Side-chain swaps in a minibinder against an Acidaminococcus DUF3793 protein

The starting design was a 63-residue helical minibinder, modelled against a DUF3793 domain-containing protein from Acidaminococcus. All structures and outcomes here came from computational prediction, and none was measured.

Target: MERLLEMELVRQCAPTLAGLKAASLFRFVFPPLVSPFALISRIAIRLAKRNLFLEMLSFDMVKRSGLLFVYRPCHLDRIMKEDGVPEFFSSLGYTGSHWQDHLTEISLRLAKRASFPHEIGVLLDYPLDDVKAYMASPKEKGLCSGCWKAYTNPARARHFFEKCQKCTRVYCECYAQGSPLERLLVA

Starting design: SERDNPDTPAGQKELNRLIDRIGEILERAAAEARNVLIMIRAQRITTHAVKRDGIPALSALLA

The binder's first helix lay along the target helix that carries Phe37, Arg42 and Ile45. Its second helix touched that same helix and also covered the target strand from Phe53 to Phe59. Salt bridges joined binder Asp7, Asp20 and Arg44 to target Lys49, Arg42 and Glu55, respectively. Each step was made on the best design so far, the incumbent, and compared with it.

Step 1 was R44N, and predicted affinity fell. In the second helix, binder Arg44 had paired with target Glu55 and hydrogen-bonded to target Thr104. The variant could not be placed reliably on the target, so its contacts were unknown. Asparagine is short and neutral, and probably could replace neither the reach nor the charge. Arg44 stayed.

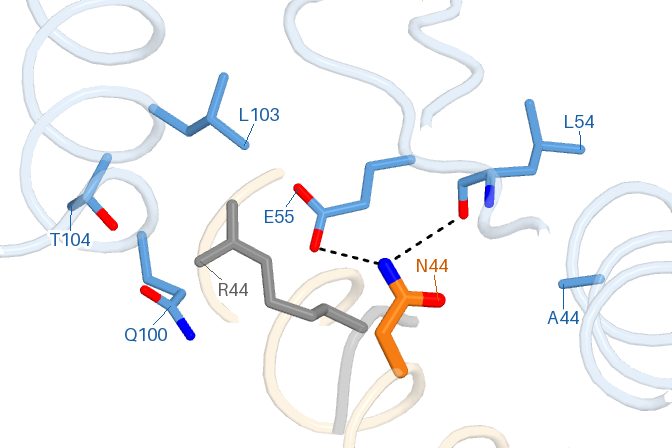
R44N near target Glu55 and Thr104, with the old side chain in gray, the new one in orange and target residues in blue. Here and below, any dashes link polar atoms that lie close in one sampled model; the discussion ignores those that don't recur across predictions.

Step 2, I40M, left predicted binding about the same. Binder Ile40 rested on Met56 and Ser58 of the target strand, and methionine reached target Leu57 as well. However, binder Leu37 lost target Ser107 and Ala111, and binder Arg44 lost its hydrogen bond to target Thr104. The gain and losses may have cancelled, and the swap was not kept.

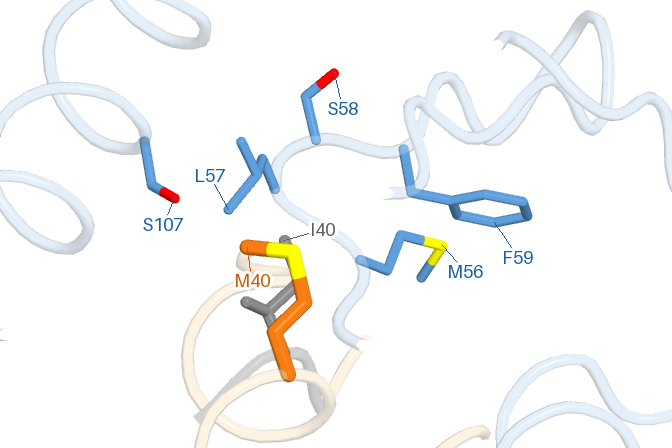
I40M beside target Met56, Leu57 and Ser58.

With E27K in step 3, the modelled interface deteriorated. Binder Glu27, in the first helix, had hydrogen-bonded to target Ser35 and the backbone of target Phe37, where a target helix begins. Exposed backbone NH groups at a helix start suit a carboxylate, whereas lysine cannot accept their hydrogen bonds. That may be why the variant had no dependable placement. Glu27 was retained.

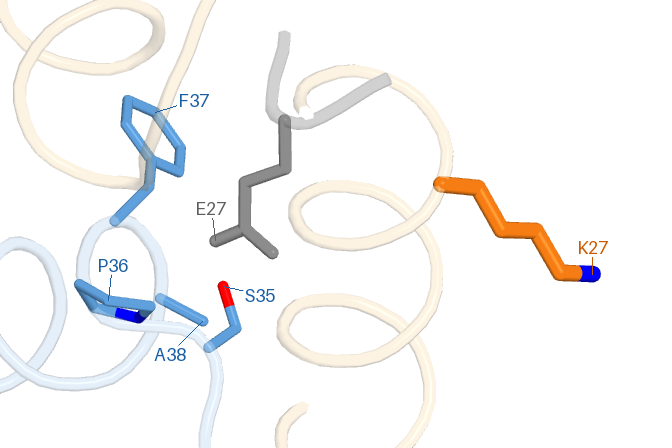
E27K, with the variant laid onto the earlier design's pose, near target Ser35 and Phe37.

Step 4 introduced V50F, and predicted affinity rose sharply. Binder Val50, late in the second helix, had touched target Ile45, and phenylalanine kept the same partner. The larger ring plausibly buried more of that hydrophobic side chain, though no new partner appeared to explain so large a gain. This variant became the incumbent.

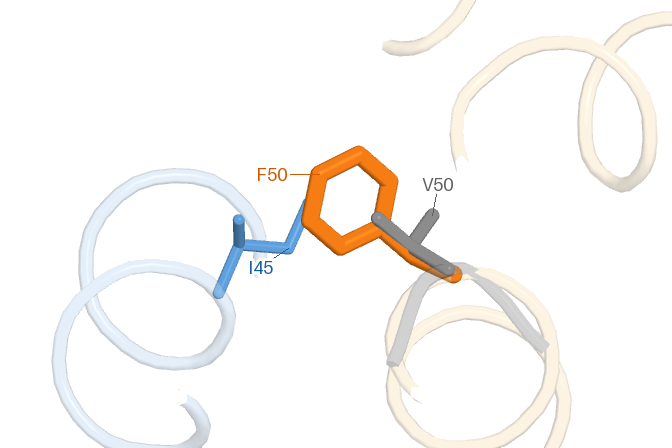
V50F next to target Ile45.

V36I, in step 5, reduced predicted binding. Near the start of the second helix, binder Val36 had sat against target Phe59 and Met61, but isoleucine touched only Phe59. Its extra carbon may have fitted poorly enough to cost the other contact. The swap was dropped.

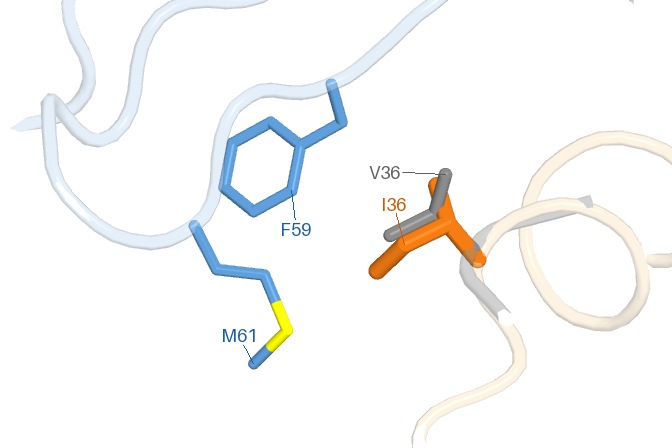
V36I beside target Phe59 and Met61.

Step 6 was Q43I, and the modelled interface improved. Binder Gln43, midway along the second helix, had contacted target Phe37 and Ile40 and hydrogen-bonded to the backbone of target Leu54. Isoleucine gave up that bond, kept the packing and added target Met56. Binder Met39 also gained target Pro36, and binder Ala42 gained target Phe37. Closer nonpolar packing apparently outweighed the lost bond in this background, and Ile43 was carried forward.

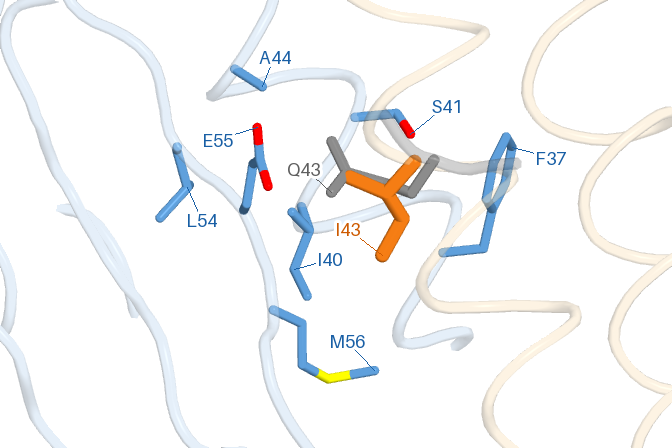
Q43I among target Phe37, Ile40, Leu54 and Met56.

Step 7 combined L26M+V36P, and predicted binding was improved. Binder Leu26 in the first helix had touched target Phe37, while Met26 made no consistent contact. Binder Pro36 kept valine's partners, target Phe59 and Met61, and binder Ile43 lost target Met56. These contacts did not explain the gain. Proline can suit the first turn of a helix, but neither swap was tested alone, so neither could be credited. Both entered the incumbent.

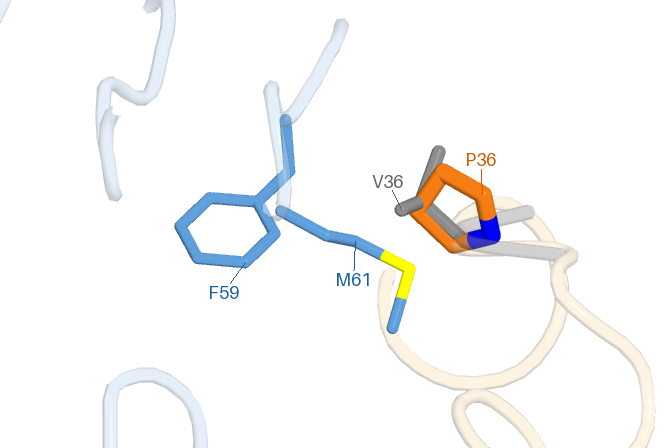
V36P beside target Phe59 and Met61.

After H48R in step 8, predicted affinity held roughly level. Binder His48, in the second helix, had lain against target Phe53, whereas arginine only grazed target Glu55 and Gln100. A hydrogen bond from binder Asn16 to target Arg42 also disappeared. The added charge formed no salt bridge, and His48 stayed.

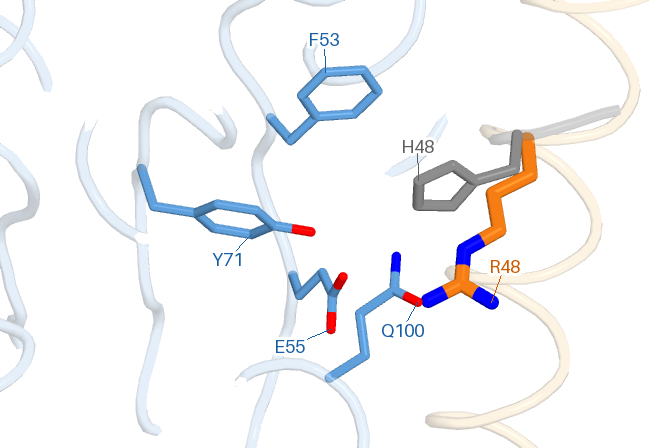
H48R near target Phe53, Glu55 and Gln100.

Step 9 tried I43F, and predicted affinity fell steeply. Phenylalanine touched target Phe37 and Ile40 just as isoleucine had, but contacts gave way in both binder helices. Binder Ile19 lost target Arg42, binder Thr47 lost target Phe53, and binder Lys51 lost its hydrogen bond to the backbone of target Ala48. The ring was probably too large for this central site and shifted the binder. Ile43 remained.

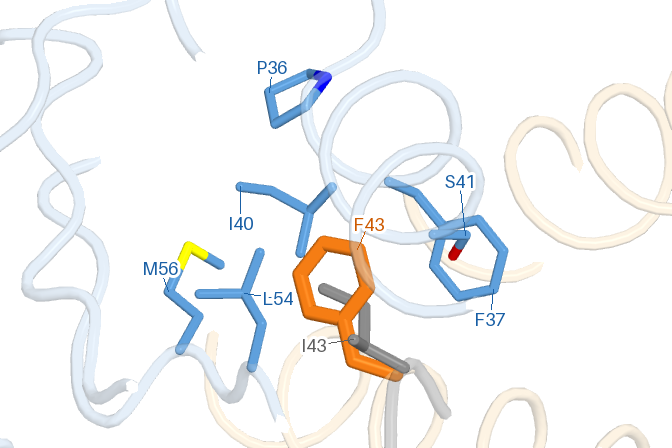
I43F among target Phe37, Ile40 and Met56.

The pair N16Q+E27T, in step 10, reduced predicted binding. In the first helix, binder Asn16 had hydrogen-bonded to target Arg42, which Gln16 merely brushed. Binder Thr27, shorter than glutamate and uncharged, lost the hydrogen bonds to target Ser35 and Phe37. Target Met56 traded its contact with binder Met39 for one with binder Ile43. The lost hydrogen bonds were a likely cause, but the two swaps' effects could not be separated. Neither was kept.

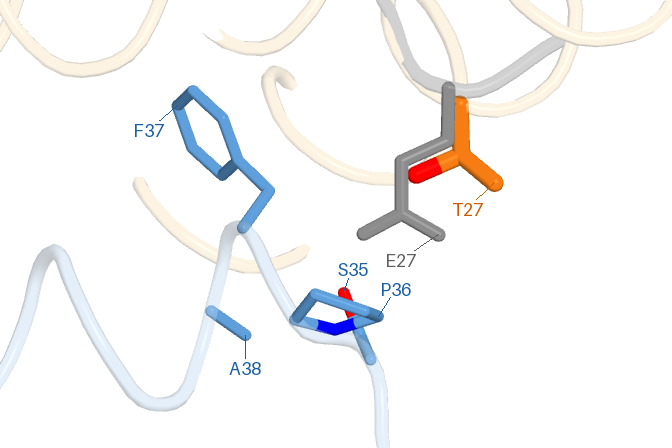
E27T near target Ser35 and Phe37.

Step 11, the reversion I43Q, left the modelled interface about as good as before. Glutamine kept target Phe37 and Ile40 without regaining its backbone hydrogen bond, and binder Ala42 lost target Phe37. Isoleucine's earlier advantage therefore seemed to depend on the surrounding sequence, which had changed in step 7. The incumbent kept Ile43.

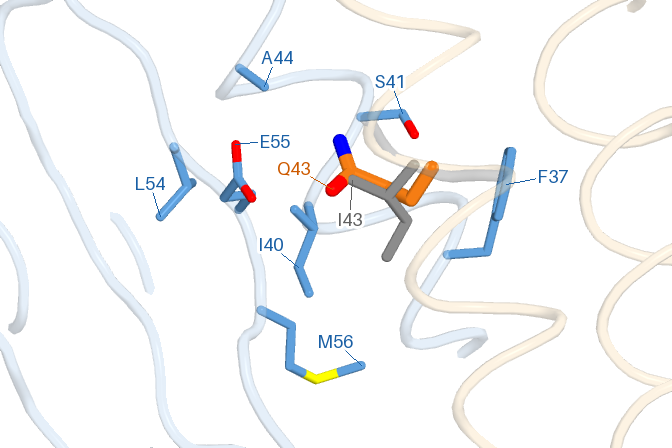
I43Q among target Phe37, Ile40, Leu54 and Met56.

Step 12 was L37M, and predicted binding was essentially unchanged. Binder Leu37, early in the second helix, reached Ser107 and Ala111 on another target helix, while methionine touched only Ser107. The Ala111 contact seemed to matter little. The swap was set aside.

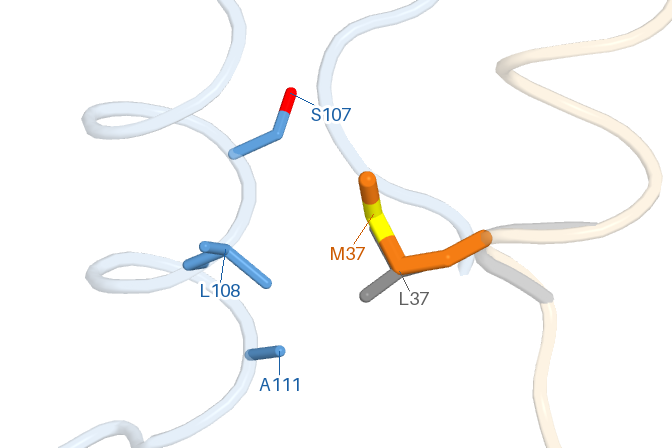
L37M near target Ser107, Leu108 and Ala111.

With I19M in step 13, the modelled interface deteriorated. From the first helix, binder Ile19 had nestled among target Phe37, Ala38, Ser41, Arg42 and Ile45. Methionine kept only Ser41 and Ile45, although binder Ile43 regained target Met56. A branched side chain probably filled this surface better than a flexible, linear one. Ile19 stayed.

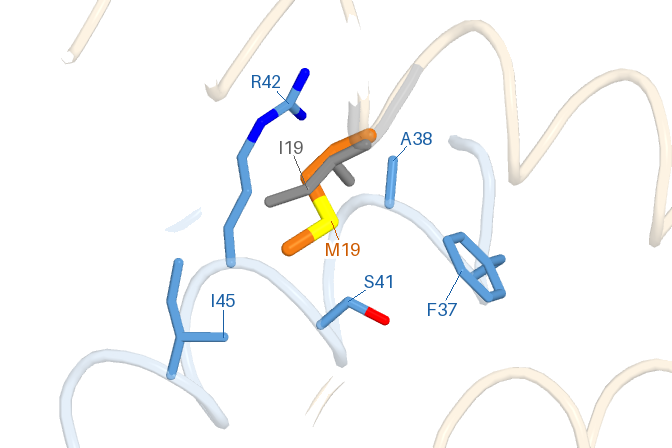
I19M against target Phe37, Ala38, Ser41, Arg42 and Ile45.

A57G, in step 14, made no appreciable difference to predicted affinity. Position 57 lay in the binder's third helix, where neither residue had a lasting contact with the target. Binder Ile43 again picked up target Met56, with no evident benefit. Ala57 was retained.

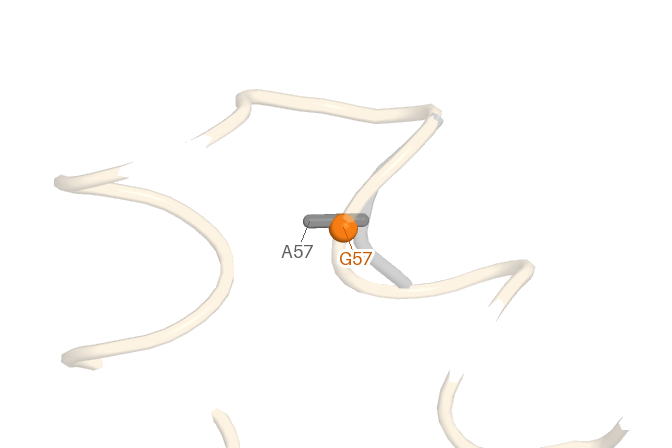
A57G, with no target residue close enough to be drawn.

Step 15 introduced A42I, and predicted binding was greatly reduced. At this second-helix position, both alanine and isoleucine touched target Phe37, and binder Ile43 gained target Met56, so the contacts did not account for the drop. Crowding around the Phe37 ring was one possible cause. The swap was discarded.

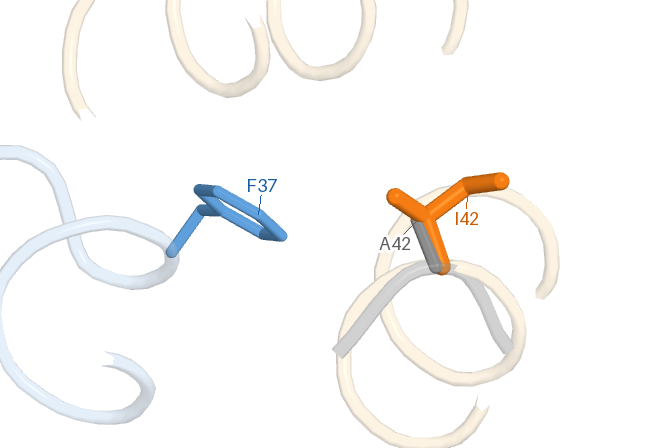
A42I beside target Phe37.

The best design overall was the incumbent from step 7, carrying L26M+V36P+Q43I+V50F. Its interface was predicted with confidence, and its predicted binding was far better than that of the start.

Final design: SERDNPDTPAGQKELNRLIDRIGEIMERAAAEARNPLIMIRAIRITTHAFKRDGIPALSALLA

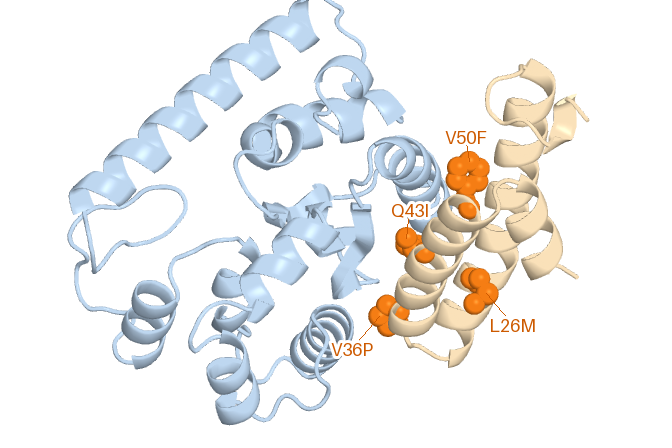
The whole final complex, with the target in pale blue, the binder in pale orange and the side chains that differ from the start as orange spheres.

The predictions favor a binder that surrounds target Phe37 with closely fitted side chains and covers target Ile45. On the binder, that means branched isoleucine at 19, small alanine at 42, a medium-sized residue at 43 (isoleucine, though glutamine did about as well in the final background) and an aromatic ring at 50. Proline at 36, against target Phe59 and Met61, is supported only together with methionine at 26. Among polar contacts, the predictions favor binder Glu27 at the start of the target helix and binder Arg44 opposite target Glu55. Binder positions 37, 40, 48 and 57 each tolerated the one alternative tried. The changes to avoid are lysine at 27, asparagine at 44, methionine at 19, isoleucine at 36, the N16Q+E27T pair and, above all, added bulk at 42 or 43.